Researcher: The target is a bacterial nucleotidyltransferase, or possibly one domain of it.

Target sequence: MWRDDAYLLDILIAARRAREFTSDLTWEDFQKSSLHQNAVMRMLEIIGEAARKISQETKNAHPDIPWKDITGMRNRLIHEYFRIDIEKVWDTVRNDIPVLITIIEPLVPPEEET

Starting antibody Fv, each chain numbered sequentially: VH: QVQLVQSGAEVKKPGSSVKVSCKASGGIFSSYLISWVRQAPGQGLEWMGWISIRNGAKNYAQKFQGRVIITADESSNTAYMELNSLKSEDTAVYYCAKSDYLYDSDTGYYTPRGLGIWGQGTMVTVSS VL: DIVLTQTPLSLPVSLGDQASISCRSSQSDSNSIFETQFHWYLQKPGQSPKLLIYKASNRFSGVPDRFSGSGSGTDFTLKISRVEAEDLGVYFCSQDLNYVSITFGAGTKLELK

Computed backbone of the complex, before any changes:
Amino acid sequence: MWRDDAYLLDILIAARRAREFTSDLTWEDFQKSSLHQNAVMRMLEIIGEAARKISQETKNAHPDIPWKDITGMRNRLIHEYFRIDIEKVWDTVRNDIPVLITIIEPLVPPEEET
Amino acid sequence: QVQLVQSGAEVKKPGSSVKVSCKASGGIFSSYLISWVRQAPGQGLEWMGWISIRNGAKNYAQKFQGRVIITADESSNTAYMELNSLKSEDTAVYYCAKSDYLYDSDTGYYTPRGLGIWGQGTMVTVSS
Amino acid sequence: DIVLTQTPLSLPVSLGDQASISCRSSQSDSNSIFETQFHWYLQKPGQSPKLLIYKASNRFSGVPDRFSGSGSGTDFTLKISRVEAEDLGVYFCSQDLNYVSITFGAGTKLELK
Repeated sequence: MWRDDAYLLDILIAARRAREFTSDLTWEDFQKSSLHQNAVMRMLEIIGEAARKISQETKNAHPDIPWKDITGMRNRLIHEYFRIDIEKVWDTVRNDIPVLITIIEPLVPPEEET
Repeated sequence: QVQLVQSGAEVKKPGSSVKVSCKASGGIFSSYLISWVRQAPGQGLEWMGWISIRNGAKNYAQKFQGRVIITADESSNTAYMELNSLKSEDTAVYYCAKSDYLYDSDTGYYTPRGLGIWGQGTMVTVSS
Repeated sequence: DIVLTQTPLSLPVSLGDQASISCRSSQSDSNSIFETQFHWYLQKPGQSPKLLIYKASNRFSGVPDRFSGSGSGTDFTLKISRVEAEDLGVYFCSQDLNYVSITFGAGTKLELK
């Protein structure tokens, strides 16, 4: 569905922004910066929200994409009482998001206006 | 029903490249996720990378990044692994293998189950 | 970097014996969003590896019920209740970090005394 293409693009854009926001930081910089922590967490939330809105038809057509992990991302990054697990957020952006981009990017048309 | 048939053994000189083929049959090739795994003589298994046929996504093990190229041709139902700048330690049997998935009707998601179907292996010998 | 340690590396048996093979991972949890899963493979002499047990304890299609897997966290065990001749070969465990990597143990050779 063309709506699913828009959600896939939303995932890709948010994933790229999360990497951009941390590209010049060390872990120590990230640990001390509430601004970067919240900006990154918002991008990860957008990824999960967009993935949840993708139709079951599209998800079934791509069983090789870890939809469960992507849609559940926000919940894995939050401790009890809604506290962000900033170490896990950092590791997710540095280690997982590049893989997510690799998986999602081929599904999004290369056109800049899509 | 799914079968993976690989190309034959090869003998290569150091510094050259090898391209091993893996032809699939008995299923829907576009739905496959194909991994490449090698096994040096007397040693264990070493994962090299994967390709998703449907979407073209690829990922390589860090050790092989820059030397391995994994590709596929849907028209011939064939996946390929090319390893460049060969050294004697690249002497190994190279396997292709298909990931297996199980649909969970309770969650509506597919979950992976490991490498369910393996090719017969291709011996690549690198010697001067 | 995940390391899987299998013990023993060689397991001599008589037919009909119970056999037990251990796999221990250097990491119990990951900060990854991608799920970690453990599998067991058998490579018979002259053959490709074949999947035996997926997700620690589930038998793959066609695998006899004399094979059982157990474990959680970092410690996993494969048991064969009564070894038959067709069970001889090398057993590998794997730890799959979904879509990121697959790590294999060094293998355990199940062989006749």

Modeller: Every structure and binding outcome here is a computational prediction, not a measurement.

Researcher: In the first round, how does light-chain S30D fare against the target compared with the starting design?

Modeller: It is predicted to fare about equally. Ser30, in CDR-L1, has no steady contact with the target, and aspartate only grazes target Lys88, probably too loosely for their opposite charges to help. Heavy-chain Trp50 picks up a contact with target Ile103, but the starting sequence remains the working design.

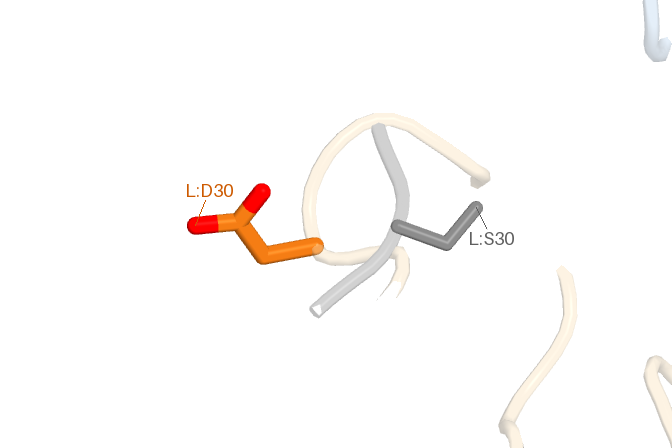
Light-chain S30D, with the old side chain gray and the new one orange; target residues, blue in close-ups, are too distant to be drawn here. Only one of the repeated predictions is pictured each time, with dashes for its possible hydrogen bonds; the text counts only contacts that most of the models share.

Researcher: How would light-chain N98P change engagement with the target?

Modeller: It weakens predicted engagement, so it is dropped. Asn98, in CDR-L3, hydrogen-bonds to target Asp69, while proline makes no lasting contact. The cost may come from losing that bond or from proline constraining the loop's backbone.

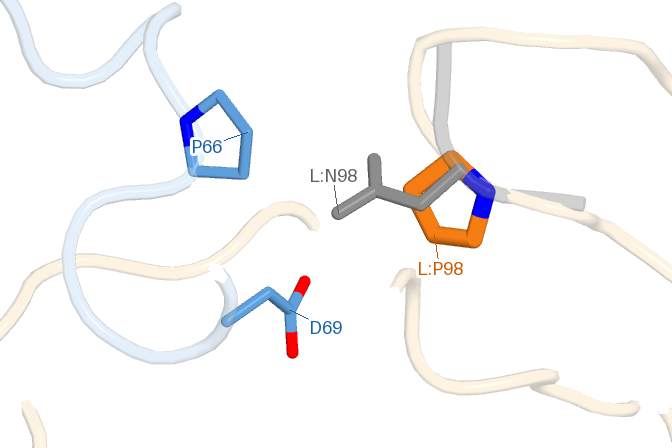
Light-chain N98P with target Pro66 and Asp69.

Researcher: Were the binder to carry light-chain Y99G, how would it fare?

Modeller: Likely on par with the working design, which stays. Tyr99, in CDR-L3, hydrogen-bonds to the backbone of target Asp64 and lies against Asp64, Ile65, Pro66 and Ile103. Glycine merely brushes Asp64, and heavy-chain Ala57 loses its contact with target Thr102. The tyrosine apparently contributes less than its footprint suggests.

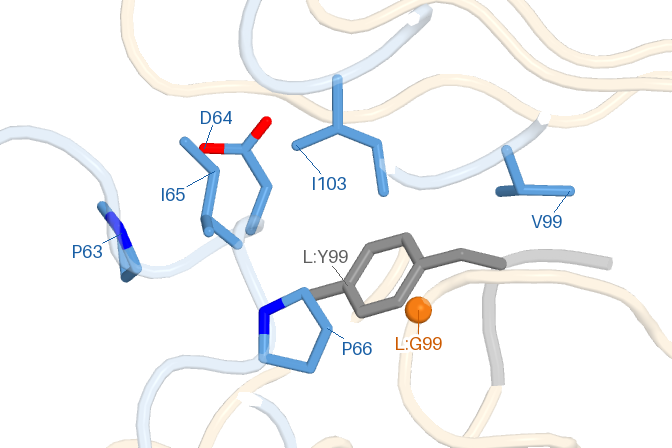
Light-chain Y99G with target Asp64, Ile65, Pro66 and Ile103.

Researcher: Would heavy-chain S30G be a step backward?

Modeller: No, the prediction is more like standing still. Neither serine nor glycine at this CDR-H1 position holds a contact with the target. Heavy-chain Leu33 settles against target Asp64 without evident benefit, and the substitution is not kept.

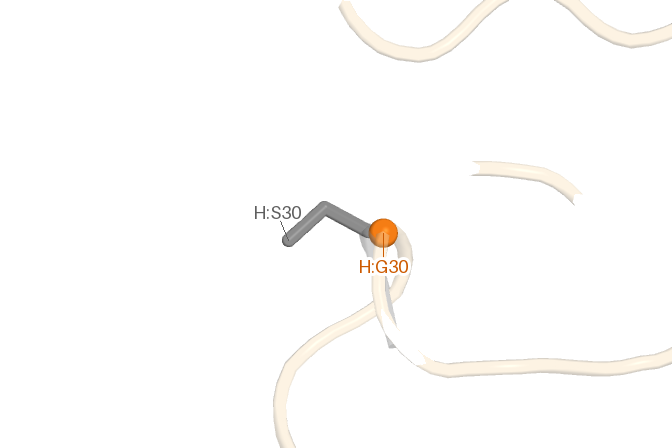
Heavy-chain S30G, with no target residue near enough to draw.

Researcher: How does heavy-chain S52Y compare with the working design?

Modeller: It fares worse in the predictions and is set aside. Ser52, in CDR-H2, hydrogen-bonds to target Asp64, and tyrosine keeps such a bond while also pressing against that residue. Elsewhere, heavy-chain Trp50 gains target Ile103, while light-chain Asn98 loses its bond to target Asp69. Perhaps the larger ring shifts the fit where a small hydroxyl side chain already suffices.

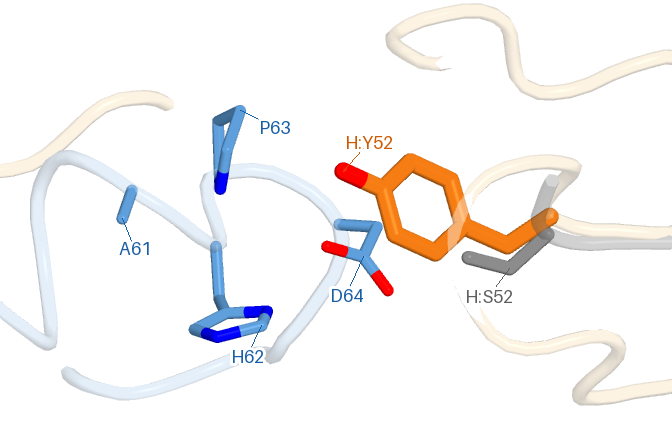
Heavy-chain S52Y with target Ala61, His62, Pro63 and Asp64.

Researcher: What would light-chain N31D do to engagement?

Modeller: It is expected to weaken it, so Asn31 stays. This CDR-L1 residue rests against target Lys88 and Asp91 and hydrogen-bonds to Asp91. Aspartate holds neither, and the contact between heavy-chain Ala57 and target Thr102 also goes. A plausible reason is that an amide able to donate a hydrogen bond becomes a carboxylate that repels Asp91.

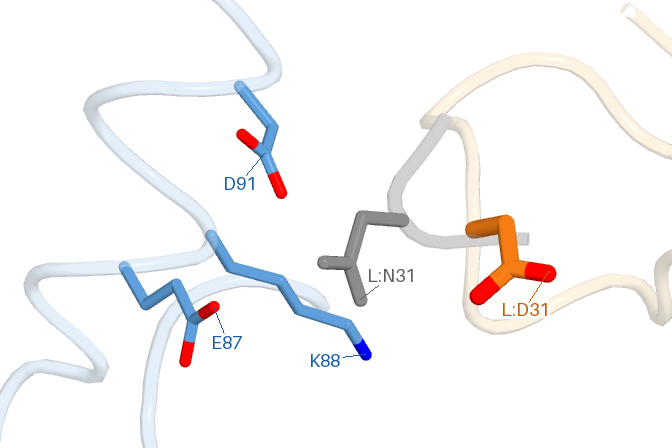
Light-chain N31D with target Glu87, Lys88 and Asp91.

Researcher: If the binder carried light-chain Y99E, how would it do?

Modeller: Likely worse than the working design, so it is not adopted. Glutamate still touches target Asp64 and Pro66 but gives up Ile65, Ile103 and the backbone hydrogen bond, while heavy-chain Leu33 gains target Asp64. Since glycine sheds more contact without penalty, I suspect the negative charge beside Asp64.

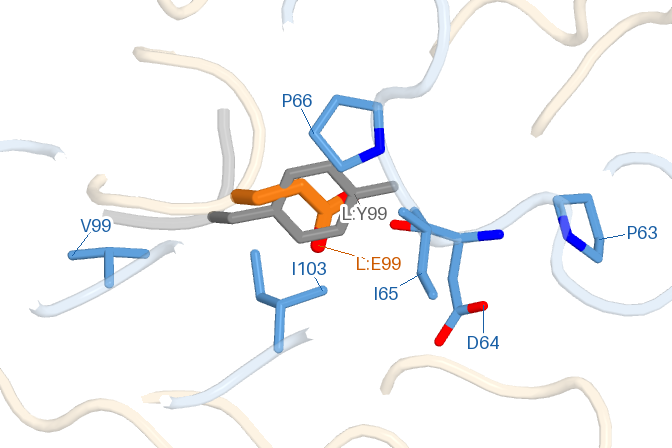
Light-chain Y99E with target Asp64, Ile65, Pro66 and Ile103.

Researcher: Would light-chain Y99F set the binder back?

Modeller: No, predicted binding is about level, and the working design is unchanged. Phenylalanine keeps the packing against target Asp64, Ile65 and Pro66, losing Ile103 and the hydrogen bond. As with glycine, that bond appears dispensable.

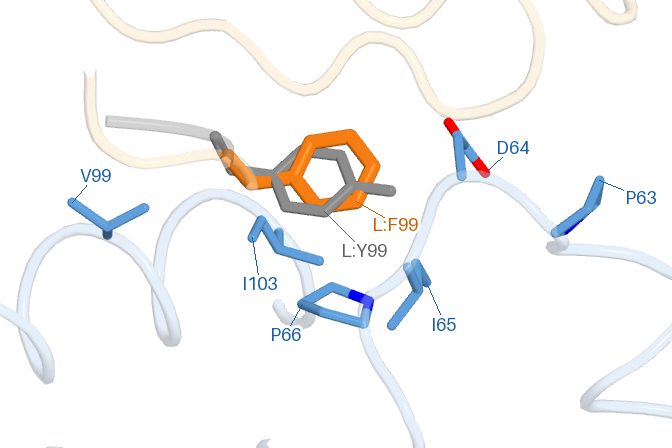
Light-chain Y99F with target Asp64, Ile65, Pro66 and Ile103.

Researcher: How does the light-chain F34K variant fare?

Modeller: Far worse, by prediction, and it is discarded. Phe34, in CDR-L1, sits against target Pro66, Asp69, Asp96 and Val99. With lysine the complex cannot be placed reliably, so there are no new contacts to interpret. The aspartates might seem to invite a positive charge, but the site probably needs a broad nonpolar ring against the proline and valine.

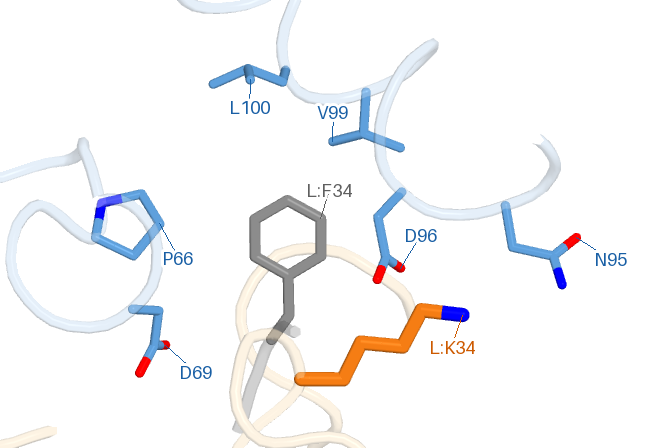
Light-chain F34K with target Pro66, Asp69, Asp96 and Val99.

Researcher: How would light-chain E35Y affect engagement?

Modeller: It weakens modelled engagement greatly, so Glu35 stays. The backbone of this CDR-L1 residue hydrogen-bonds to target Asp69, although its side chain puts a like charge nearby. Tyrosine keeps the bond, removes that charge and packs against target Lys68, Asp69 and Arg76. That looks favorable, so the contacts do not explain the loss.

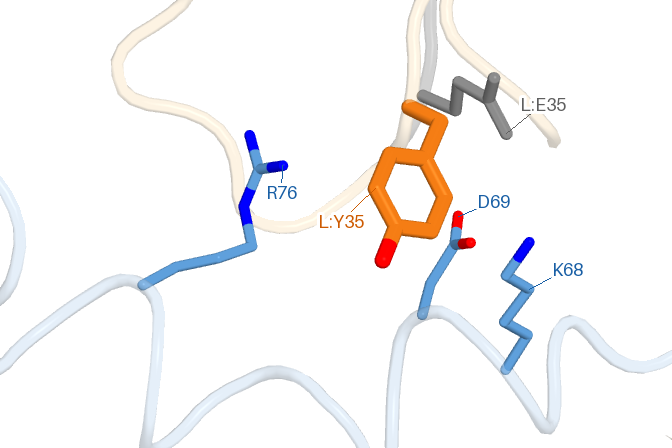
Light-chain E35Y with target Lys68, Asp69 and Arg76.

Researcher: Were the binder to carry heavy-chain Y103R, where would it stand?

Modeller: Likely below the working design, which is retained. Tyr103, in CDR-H3, only skims target Asn60, and arginine skims Gln56 and Asn60. Such faint contacts leave the decline unexplained, though the tyrosine might support the loop's shape.

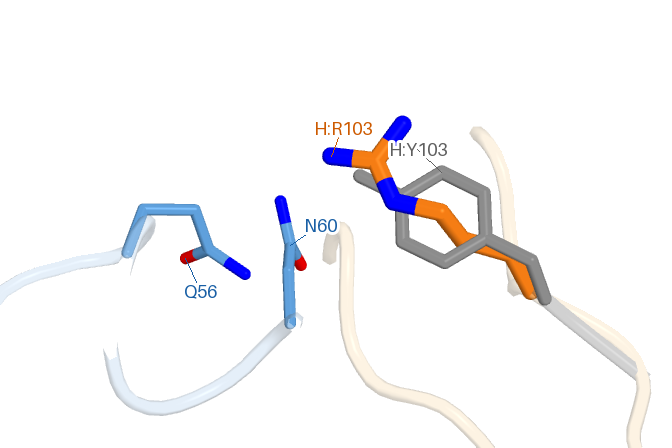
Heavy-chain Y103R with target Gln56 and Asn60.

Researcher: Would heavy-chain Y101V be a step backward?

Modeller: No, it is predicted to stand still, and it is not carried forward. Tyr101, in CDR-H3, leans on target Asp64, whereas the shorter valine just reaches Pro63. Heavy-chain Trp50 gains target Ile103, heavy-chain Ala57 loses target Thr102, and light-chain Asn98 loses its bond to target Asp69. That bond alone may therefore not account for the setbacks with light-chain N98P and heavy-chain S52Y.

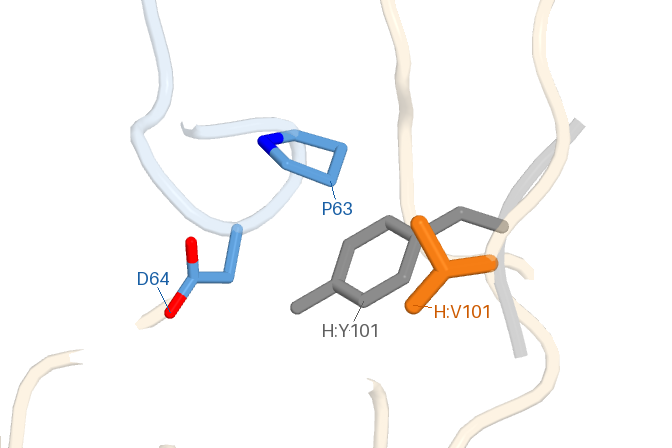
Heavy-chain Y101V with target Pro63 and Asp64.

Researcher: How does heavy-chain N55T fare against the working design?

Modeller: It fares better in the predictions and becomes the working design. Asn55, in CDR-H2, packs against target Pro106, and threonine keeps that contact while adding Leu107. Its branched, methyl-bearing side chain probably suits this nonpolar stretch of helix better than an amide does.

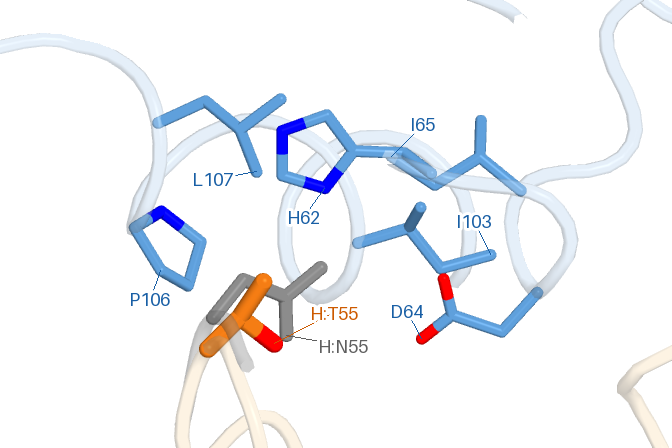
Heavy-chain N55T with target Ile103, Pro106 and Leu107.

Researcher: With that threonine in place, how would light-chain Y99G change engagement?

Modeller: It strengthens predicted engagement and is kept. Here Tyr99 lies against target Asp64, Ile65, Pro66 and Ile103, without its earlier hydrogen bond. Glycine has no steady contact, and light-chain Phe34 also loses target Val99, so the contacts do not explain the gain. Extra room or flexibility may help the surrounding loops settle. The same substitution is neutral in the starting design, so its value seems to depend on heavy-chain Thr55.

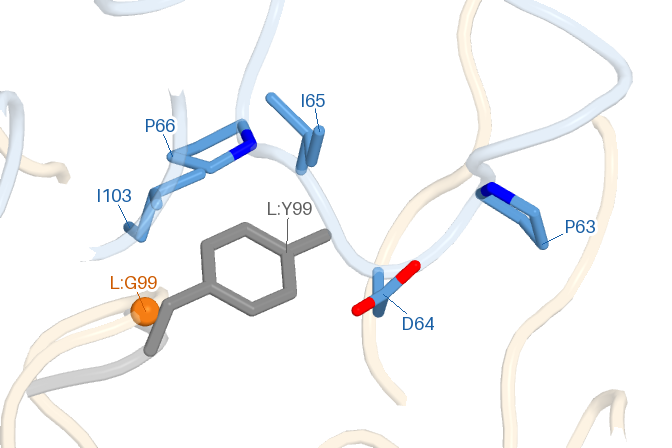
Light-chain Y99G in the heavy-chain Thr55 background, with target Asp64, Ile65, Pro66 and Ile103.

Researcher: Which design is best overall?

Modeller: The one carrying heavy-chain N55T + light-chain Y99G. It is predicted to bind far better than the start, with a confidently modelled interface.

Final sequence: VH: QVQLVQSGAEVKKPGSSVKVSCKASGGIFSSYLISWVRQAPGQGLEWMGWISIRTGAKNYAQKFQGRVIITADESSNTAYMELNSLKSEDTAVYYCAKSDYLYDSDTGYYTPRGLGIWGQGTMVTVSS VL: DIVLTQTPLSLPVSLGDQASISCRSSQSDSNSIFETQFHWYLQKPGQSPKLLIYKASNRFSGVPDRFSGSGSGTDFTLKISRVEAEDLGVYFCSQDLNGVSITFGAGTKLELK

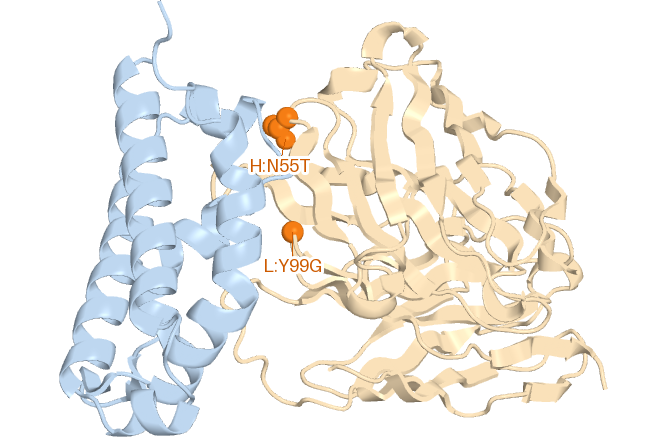
The final complex, with the target pale blue, the binder pale orange and the changed side chains as orange spheres.

Researcher: What does this target want from a binder?

Modeller: The predictions favor keeping CDR-L1 intact. Light-chain Phe34 supplies an aromatic ring against target Pro66 and Asp96, and light-chain Asn31 a neutral amide for target Asp91. Light-chain Glu35 is preferred to tyrosine despite neighboring target Asp69, which light-chain Asn98 also bonds. In CDR-H2, they favor a small hydroxyl at heavy-chain 52 for target Asp64, and threonine at heavy-chain 55 against target Pro106 and Leu107. Alongside that threonine, glycine is preferred at light-chain 99.

Other modelled contacts are untested by substitution. Light-chain Ser32 and Ile33 bond to target Asp96, heavy-chain Arg54 to the backbone of target Ala61, and heavy-chain Tyr109 and Tyr110 cover the target around Trp67 and Pro63, respectively.

The predictions disfavor acidic side chains at light-chain 31 and 99, lysine at light-chain 34, proline at light-chain 98, tyrosine at heavy-chain 52 and arginine at heavy-chain 103. They reward side chains that suit the local surface, and more contact alone does not mean better predicted binding.